# Design review: a minibinder against a Cwf19-like protein

The target was a Cwf19-like C-terminal domain-containing protein from Panagrolaimidae, possibly just one domain of it, and the binder had 63 residues.

Target sequence: MFKFVFGATKKNFTEGSPFFIIPREHYVSSIVLDEDYSEELAEIKRALIDHYGKKEKSLVFFEIFKSGGHMVLEVLQVDKYMANSLRRLLLNEFEMNNDETSAKAYKNLSSVAGGLKRAIAEEIPYTWFAVDNEPGYLQRISKPEKFDNDFYYKVLGAELIDDFDEMQLAQKLTPPEVREKLKNLQTELENIK

Starting binder: SSPSLIKNEDDGTVFLVLKDGVAVRVTLDKEDVKDVKAVEDKEKNTVSLVNKDGKVLFELPLD

A model of the two together, with the target as the first chain:
């Protein structure tokens, strides 16, 4: 029935009610998901987008794949009117991140038939983000050891949070705070179906 | 069903999956990940991550 589990992040990030989605079975990234997993994830994303769209929110989905491990799809809510500016901000940061001067900083997946799975090989490190149901934008990660796992939270935090301090991301929520986030997430998930 | 774990030894990440179908992401020292266990304490109504030496690395209230 449910191939995916939803989780609360422990990060001290005060905007967008971030949460994550992971497969119950082991997959290293979203591009290696079996078809039945890919189909259920698409249904989940559509249900989430429809639910939060009624509240005038857009969803930013993002994934970082470096090597092995277990796929994590991060989800963050933003006000719908900010979606275009946040997309441009993230793309500008992809340009600044690009250390291959002769190559494009990212691919716009709307120009790639078949989307993310056709755009990059399974073993190649990448990051990807999308706003709502758009195909999204892909950047190859040439130096995985140097890519900041907090890239999206730092870029979005600086825009969304007054007096944002990047060092606060290292602070962990207390177990009671995490439990409260899990309860809130559960309540939201019940309303989506 | 019992709490379960999804482990990533490469970066020290452990997902504690709860009975109610939600999870917590916890980062542990890499040497602890392989043998870490989820232990439910029904008296305290908690779930803990415990390493091979019996040390509690993370404890979460269930209510």
């Amino acid at each position: 029935m449910f191939k995916f589990v939803f989780g609360a992040t422990k990060k001290n990030f005060t905007e967008g009610s971030p949460f994550f989605i992971i497969p119950r079975e082991h997959y290293v990234s979203s591009i290696v998901l079996d078809e039945d997993y890919s189909e259920e994830l698409a249904e989940i994303k559509r249900a989430l987008i429809d639910h939060y769209g009624k509240k005038e929110k857009s969803l930013v989905f993002f994934e970082i794949f470096k090597s092995g491990g277990h796929m994590v799809l991060e989800v963050l809510q933003v006000d719908k009117y900010m979606a275009n500016s946040l997309r441009r901000l993230l793309l500008n940061e992809f340009e600044m991140n690009n250390d291959e001067t002769s190559a494009k900083a990212y691919k716009n997946l709307s120009s790639v038939a078949g989307g993310l799975k056709r755009a990059i090989a399974e073993e190649i490190p990448y990051t990807w983000f999308a706003v709502d149901n758009e195909p999204g934008y892909l950047q190859r990660i040439s130096k995985p050891e140097k890519f900041d796992n907090d890239f999206y939270y730092k870029v979005l935090g600086a825009e969304l949070i007054d007096d944002f301090d990047e060092m606060q991301l290292a602070q962990k929520l207390t177990p009671p705070e995490v439990r409260e986030k899990l309860k809130n997430l559960q309540t939201e998930l019940e309303n989506i179906k | 069903s019992s709490p379960s774990l999804i482990k990533n030894e490469d970066d020290g990440t452990v997902f504690l999956v709860l009975k109610d179908g939600v999870a917590v992401r916890v980062t542990l020292d890499k040497e602890d990940v392989k043998d870490v266990k989820a232990v439910e304490d029904k008296e305290k109504n908690t779930v803990s991550l415990v390493n091979k030496d019996g040390k509690v690395l993370f404890e979460l209230p269930l209510d």

The site had two faces. On the first, the binder's third strand paired with the backbone of target Phe6 and Ala8, beside a patch formed by target Phe20, Ile22, His70 and Val72, with Glu74 nearby. The second was a helical stretch from target Pro175 to Gln186, met by the binder's third strand and C-terminal end.

Every structure and effect reported here was computed, and none was measured. Each round mutated the reference, meaning the best binder up to that point, and was compared with it.

## Round 1: binder positions 15, 17 and 22

Phenylalanine 15 to leucine, valine 17 to isoleucine and valine 22 to threonine had a neutral predicted effect, so the starting design remained the reference. Binder Leu15 covered the same patch as phenylalanine, suggesting that a ring was not essential. Binder Ile17 touched target Ile22 instead of Val5, while the more polar Thr22 kept target Gln186 but lost Leu182.

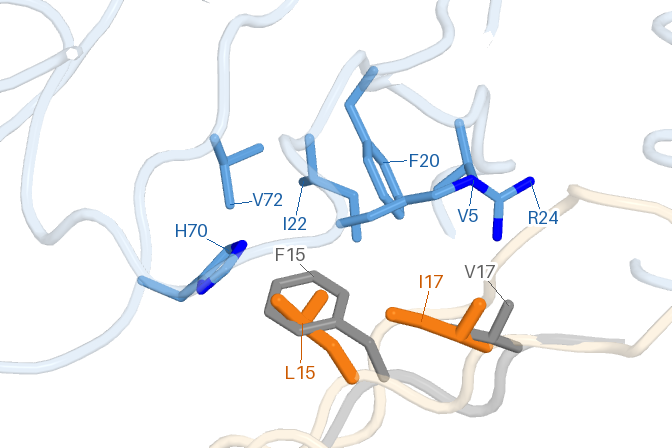
Phenylalanine 15 to leucine and valine 17 to isoleucine near target Val5, Phe20 and Ile22, with old side chains gray, new ones orange and target residues blue. These views use one predicted model apiece and draw its polar contacts as dashes; the text follows the consensus of the predictions, so the two can differ.

## Round 2: binder positions 21, 22 and 24

For glycine 21 to asparagine, valine 22 to histidine and valine 24 to leucine, the predicted effect was negative. In the binder's third strand, Asn21 gained a hydrogen bond to target Arg24, and His22 reached target Phe6 and Leu185. Both His22 and Leu24 lost target Leu182. A polar ring among greasy side chains, or crowding at position 24, may have outweighed the gains.

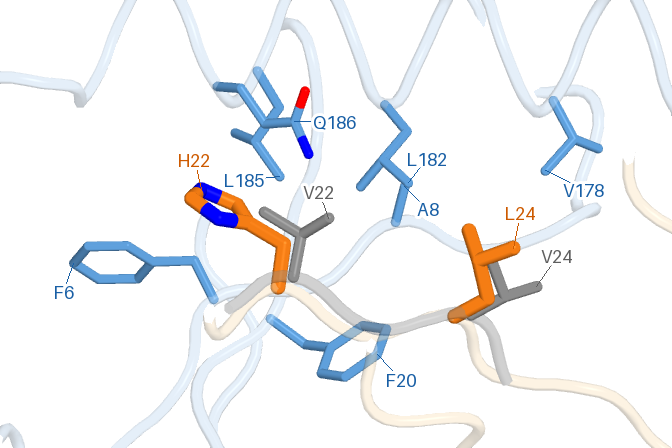
Valine 24 to leucine and valine 22 to histidine, with target Phe6, Val178, Leu182 and Leu185.

## Round 3: binder positions 10, 15 and 17

Aspartate 10 to tyrosine, phenylalanine 15 to valine and valine 17 to tryptophan produced a strongly negative predicted effect. Binder Tyr10 and Trp17 both found new contacts, but Val15, in the second strand, retained only target Phe20. Valine was probably too short to cover the patch, although the two bulky additions could share the blame.

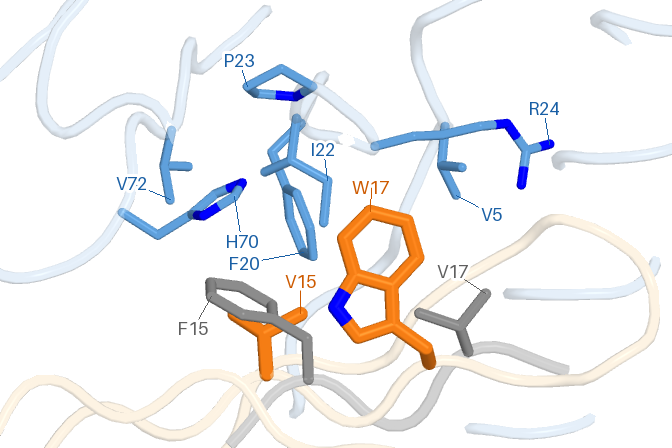
Valine 17 to tryptophan and phenylalanine 15 to valine, with target Val5, Phe20, Ile22 and His70.

## Round 4: binder positions 8 and 15

With asparagine 8 to aspartate and phenylalanine 15 to tyrosine, the prediction was essentially unchanged. Binder Asp8, in the first strand, stayed against target Gly69 and added a hydrogen bond to the His70 backbone. Binder Tyr15 held target Phe20 and Ile22 but gave up His70 and Val72. Neither mutation was kept.

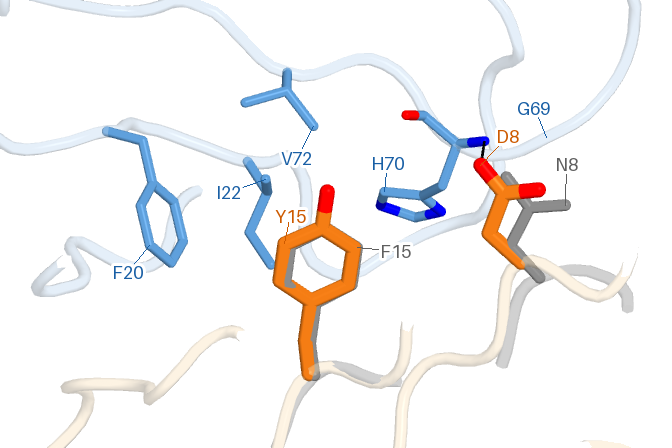
Phenylalanine 15 to tyrosine and asparagine 8 to aspartate, with target Phe20, Ile22, Gly69 and His70.

## Round 5: binder positions 18, 20 and 26

The predicted effect of leucine 18 to alanine, aspartate 20 to glutamine and valine 26 to tryptophan was strongly negative. Binder Gln20 lost the loop's hydrogen bond to target Gln186, Ala18 no longer brushed the helix, and Trp26 leaned on target Lys10. These modest changes did not explain so large a drop; disturbed packing within the binder was one possibility.

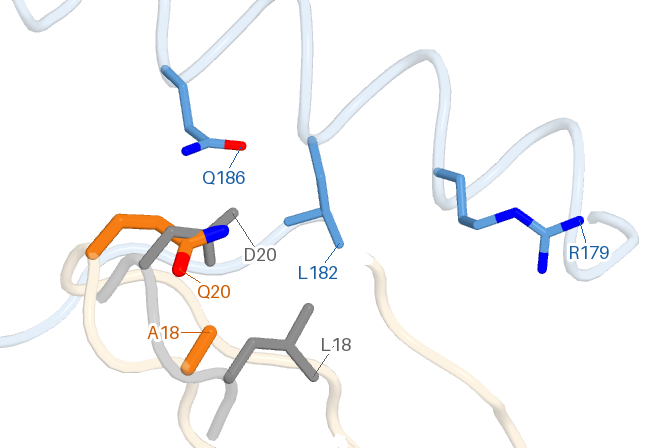
Aspartate 20 to glutamine and leucine 18 to alanine, with target Arg179, Leu182 and Gln186.

## Round 6: binder positions 23 and 62

Alanine 23 to tyrosine with leucine 62 to tryptophan had a large negative predicted effect. Binder Ala23 had paired with the backbone of target Phe6 and Ala8. Tyr23 instead met target Pro175, Arg179 and Leu182, while binder Val22 took over pairing with target Phe6, suggesting that the strand had shifted to accommodate the ring. Binder Trp62 lost the backbone hydrogen bond to target Arg179.

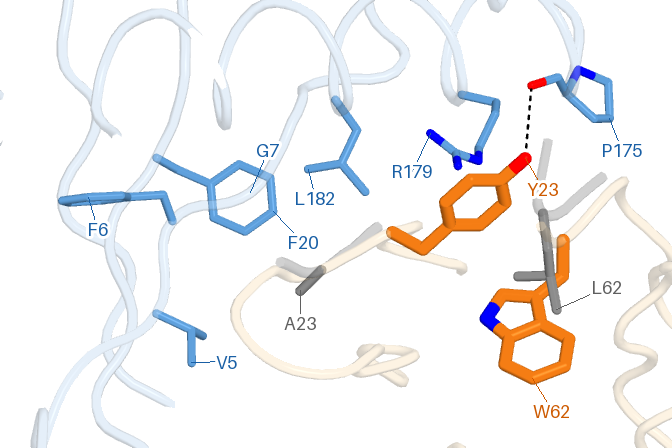
Alanine 23 to tyrosine and leucine 62 to tryptophan, with target Phe6, Phe20, Arg179 and Leu182.

## Round 7: binder positions 22, 59 and 60

Valine 22 to asparagine, glutamate 59 to lysine and leucine 60 to aspartate were strongly negative in the prediction. Binder Leu60, in the sixth strand, had rested on target Pro175, Val178 and Arg179; Asp60 made no stable contact, nor did Lys59. Binder Asn22 only grazed the target. Removing two hydrophobic supports from the helical face was the likely cost.

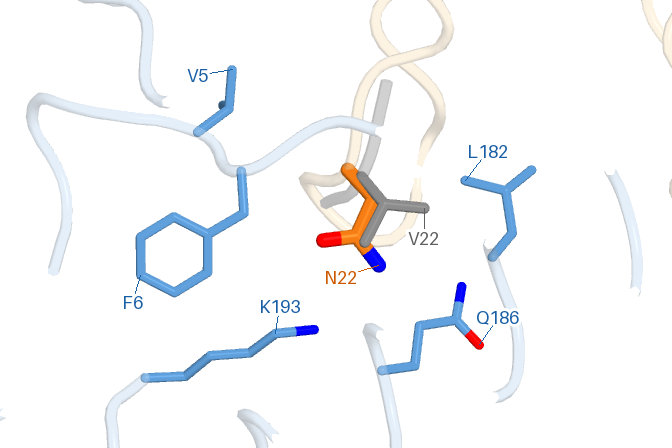
Valine 22 to asparagine, with target Phe6, Leu182 and Gln186.

## Round 8: binder positions 8 and 25

Combining asparagine 8 to aspartate with arginine 25 to proline gave a negative predicted effect. Binder Pro25 still touched target Phe20, but arginine's salt bridge to target Glu74 was gone. Binder Asp8 hydrogen-bonded to the target Gly69 backbone and had been tolerated in round 4, which pointed to the proline, a residue also poorly suited to strands.

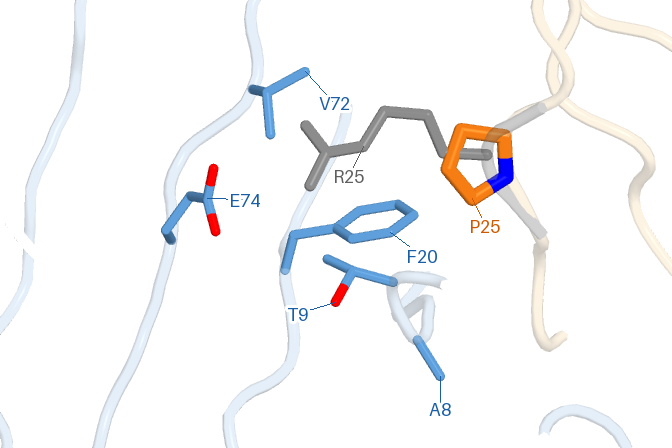
Arginine 25 to proline, with target Ala8, Phe20 and Glu74.

## Round 9: binder positions 25 and 60

The predicted effect was negative for arginine 25 to glutamate with leucine 60 to glutamate. Binder Glu25 replaced the partner of target Glu74 with a like charge. Binder Glu60 formed a salt bridge with target Arg179 but left Pro175 and Val178. The new ion pair apparently could not repay the combined losses.

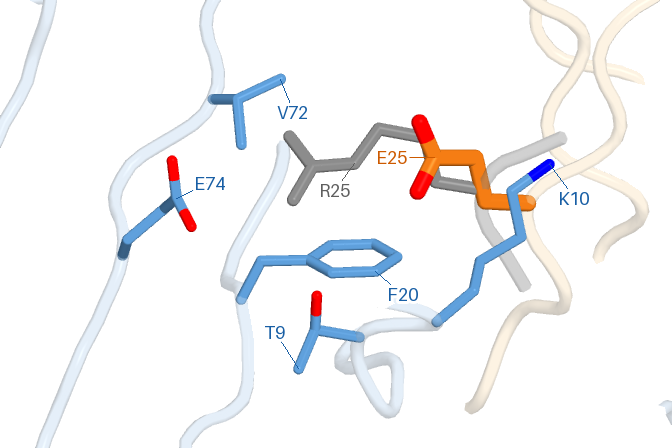
Arginine 25 to glutamate, with target Lys10, Phe20 and Glu74.

## Round 10: binder positions 20, 25 and 62

Aspartate 20 to leucine, arginine 25 to leucine and leucine 62 to alanine together had a negative predicted effect. Binder Ala62 preserved the backbone bond to target Arg179, while Leu20 could not hydrogen-bond to target Gln186. Binder Leu25, like proline and glutamate, kept target Phe20 without Glu74, suggesting that arginine's charge mattered beyond its packing.

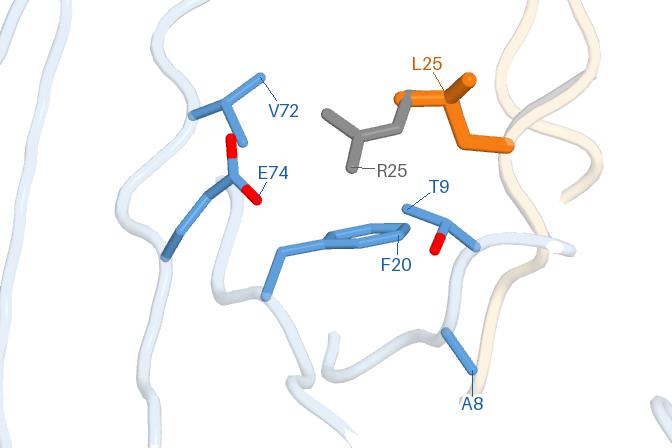
Arginine 25 to leucine, with target Phe20, Val72 and Glu74.

## Round 11: binder positions 15, 17 and 59

Phenylalanine 15 to valine, valine 17 to glycine and glutamate 59 to glycine yielded a strongly negative predicted effect. The variant could not be placed reliably, so its contacts were unknown. Binder Val15 again shortened the side chain facing the hydrophobic patch, and two glycines in strands may have loosened the fold.

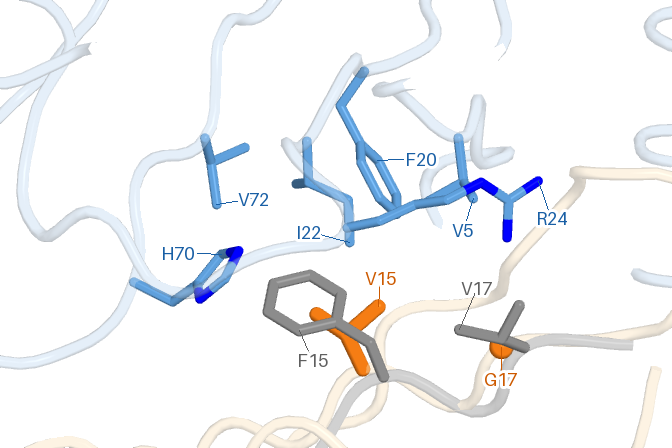
Phenylalanine 15 to valine and valine 17 to glycine, with target Val5, Phe20, Ile22 and Val72.

## Round 12: binder positions 15 and 61

After phenylalanine 15 to tyrosine and proline 61 to arginine, the predicted effect was neutral, and the reference stood. Binder Tyr15 again held target Phe20 and Ile22, while Arg61 left target Pro175 and only skimmed Arg179. The hydrogen bond from binder Asp20 to target Gln186 also disappeared, so it seemed dispensable.

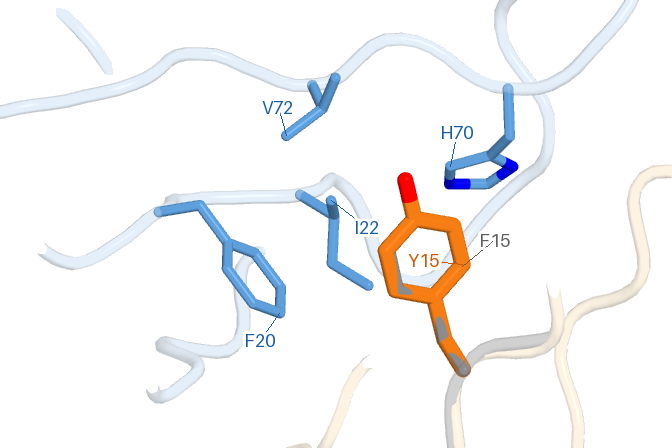
Phenylalanine 15 to tyrosine, with target Phe20, Ile22, His70 and Val72.

## Round 13: binder positions 10 and 22

Aspartate 10 to valine and valine 22 to phenylalanine had a positive predicted effect, and this variant became the reference. Binder Phe22 traded target Leu182 for Phe6 and Leu185 while keeping Gln186. Histidine had reached the same residues, but a nonpolar ring plausibly suited them better. Binder Val10 settled against target Gly68, and Arg25 gained hydrogen bonds to target Ala8 and Thr9. Neither mutation was tested alone.

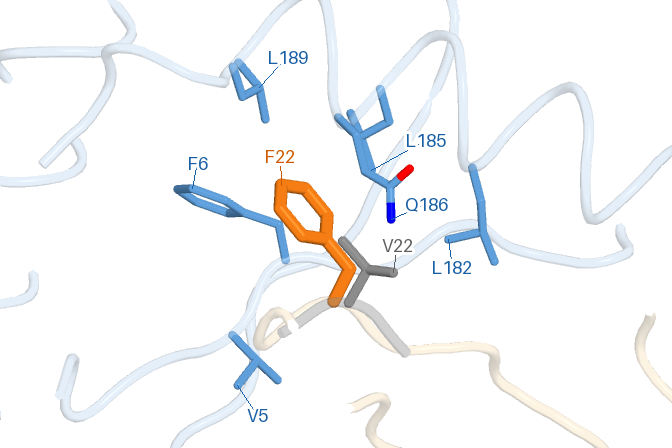
Valine 22 to phenylalanine, with target Phe6, Leu182, Leu185 and Gln186.

## Round 14: binder positions 18, 22 and 23

For leucine 18 to methionine, phenylalanine 22 to valine and alanine 23 to valine, the predicted effect was strongly negative. Binder Met18 stayed peripheral, and Val22 surrendered target Phe6 and Leu185. Binder Val23 kept its strand pairing and added target Val5 and Ile22, but Arg25 lost its new hydrogen bonds. Extra bulk at position 23 may have strained the fit, compounding the loss of the ring.

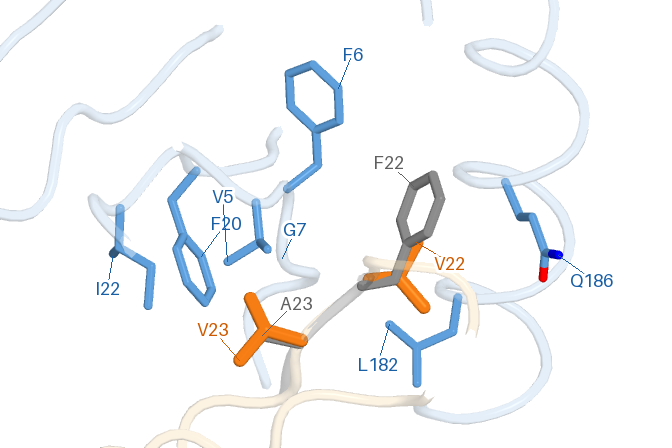
Alanine 23 to valine and phenylalanine 22 to valine, with target Val5, Phe6, Phe20 and Leu182.

## Round 15: binder positions 3, 8 and 24

Proline 3 to phenylalanine, asparagine 8 to aspartate and valine 24 to alanine gave a positive predicted effect, and all three entered the reference. Binder Phe3 made no lasting target contact. Binder Asp8 added packing and a hydrogen bond at target His70, while Ala24 largely withdrew from target Val178 and Leu182. A smaller residue may have eased the fit against the helix, but the contacts did not settle which mutation helped.

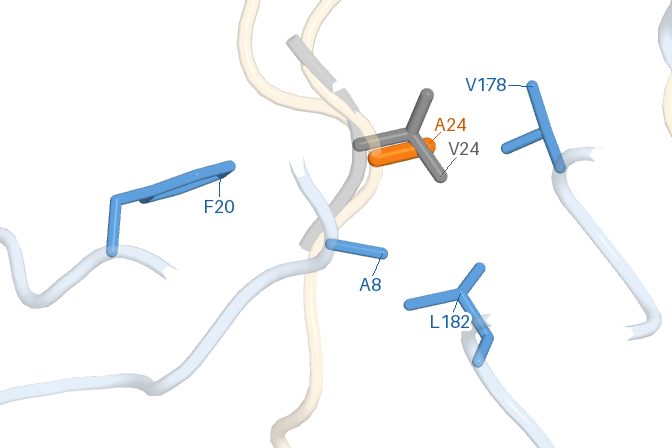
Valine 24 to alanine, with target Ala8, Val178 and Leu182.

## Round 16: binder positions 6, 15 and 23

The predicted effect of isoleucine 6 to valine, phenylalanine 15 to isoleucine and alanine 23 to leucine was strongly negative. No dependable binding arrangement emerged. Binder Ile6 had touched target Arg24 and His70, and Phe15 had covered the adjoining patch. Shrinking both while enlarging Ala23 at the strand pairing plausibly spoiled that face.

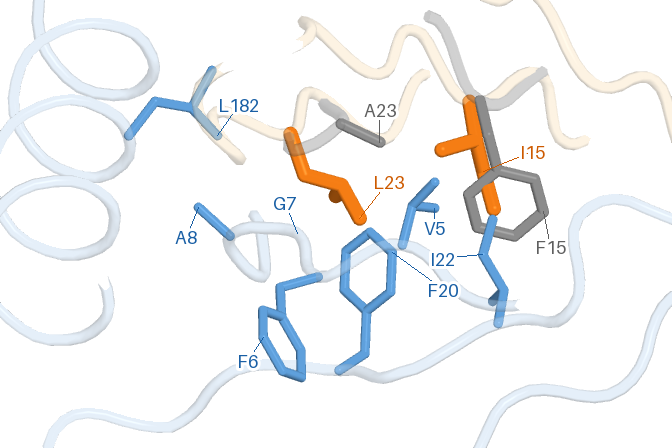
Alanine 23 to leucine and phenylalanine 15 to isoleucine, overlaid on the reference pose, with target Phe6, Ala8, Phe20 and Ile22.

## Round 17: binder positions 15 and 51

Phenylalanine 15 to tyrosine with asparagine 51 to serine left the prediction about level, and neither was adopted. Binder Tyr15 once more kept target Phe20 and Ile22 without His70 and Val72, suggesting that the first pair mattered more. Binder position 51, in a loop, had no persistent target contact with either side chain.

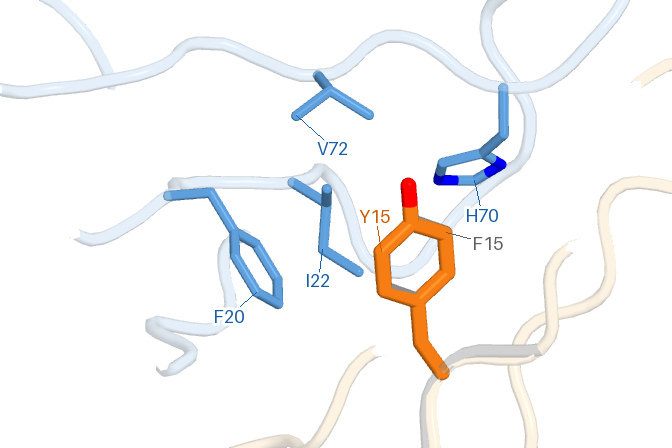
Phenylalanine 15 to tyrosine, beside target Phe20, Ile22, His70 and Val72.

## Round 18: binder positions 11 and 58

Aspartate 11 to glutamate and phenylalanine 58 to tyrosine were neutral in predicted effect and were not kept. Binder Glu11, like aspartate, only brushed the loop around target Gly69, and Tyr58 rested on target Pro175 as phenylalanine had. Both conservative mutations preserved the local chemistry.

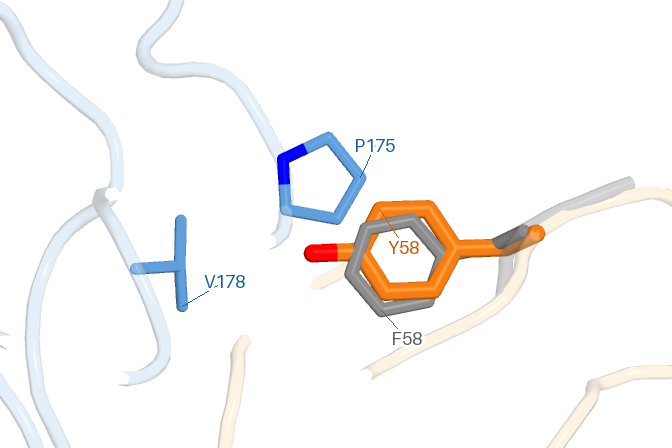
Phenylalanine 58 to tyrosine, with target Pro175 and Val178.

## The resulting design

The best design was the round 15 variant, which improved on the start and had a confidently predicted interface. It carried binder Phe3, Asp8, Val10, Phe22 and Ala24.

Final binder: SSFSLIKDEVDGTVFLVLKDGFAARVTLDKEDVKDVKAVEDKEKNTVSLVNKDGKVLFELPLD

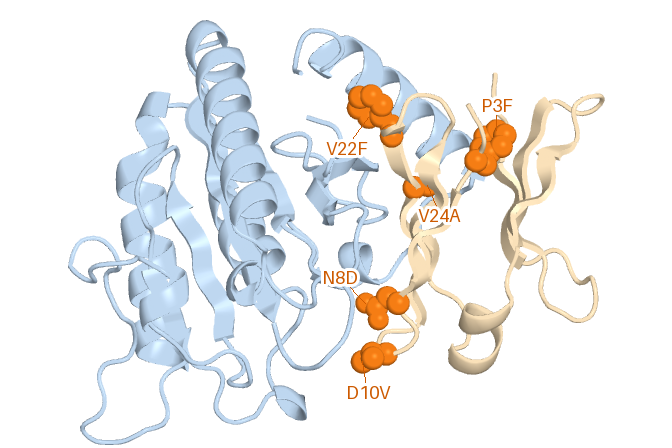
The whole final complex, with the target pale blue, the binder pale orange and side chains that differ from the start as orange spheres.

## What the target wants

Mutations always came in groups, so these preferences were inferred from patterns across rounds.

On the strand face, the predictions favored alanine at binder position 23, paired with target Phe6 and Ala8; every larger replacement accompanied a steep decline. Binder position 15 needed a side chain reaching target Phe20 and Ile22: phenylalanine, tyrosine and leucine served, whereas variants with β-branched valine or isoleucine fared badly. Arginine was preferred at binder position 25, opposite target Glu74. Binder Asp8 and Val10 suited the loop from target Gly68 to His70.

On the helical face, the predictions favored phenylalanine at binder position 22, against target Phe6, Leu185, Gln186 and Leu189, and a small residue at position 24. Leucine was preferred at binder position 60, against target Pro175, Val178 and Arg179, with the following backbone hydrogen-bonding to target Arg179 and Lys183.

The changes to avoid, on these predictions, were bulk at binder position 23, β-branching at 15, loss of the positive charge at 25 and acidic residues at 60. Added contacts alone were a poor guide, since several variants gained them and still declined.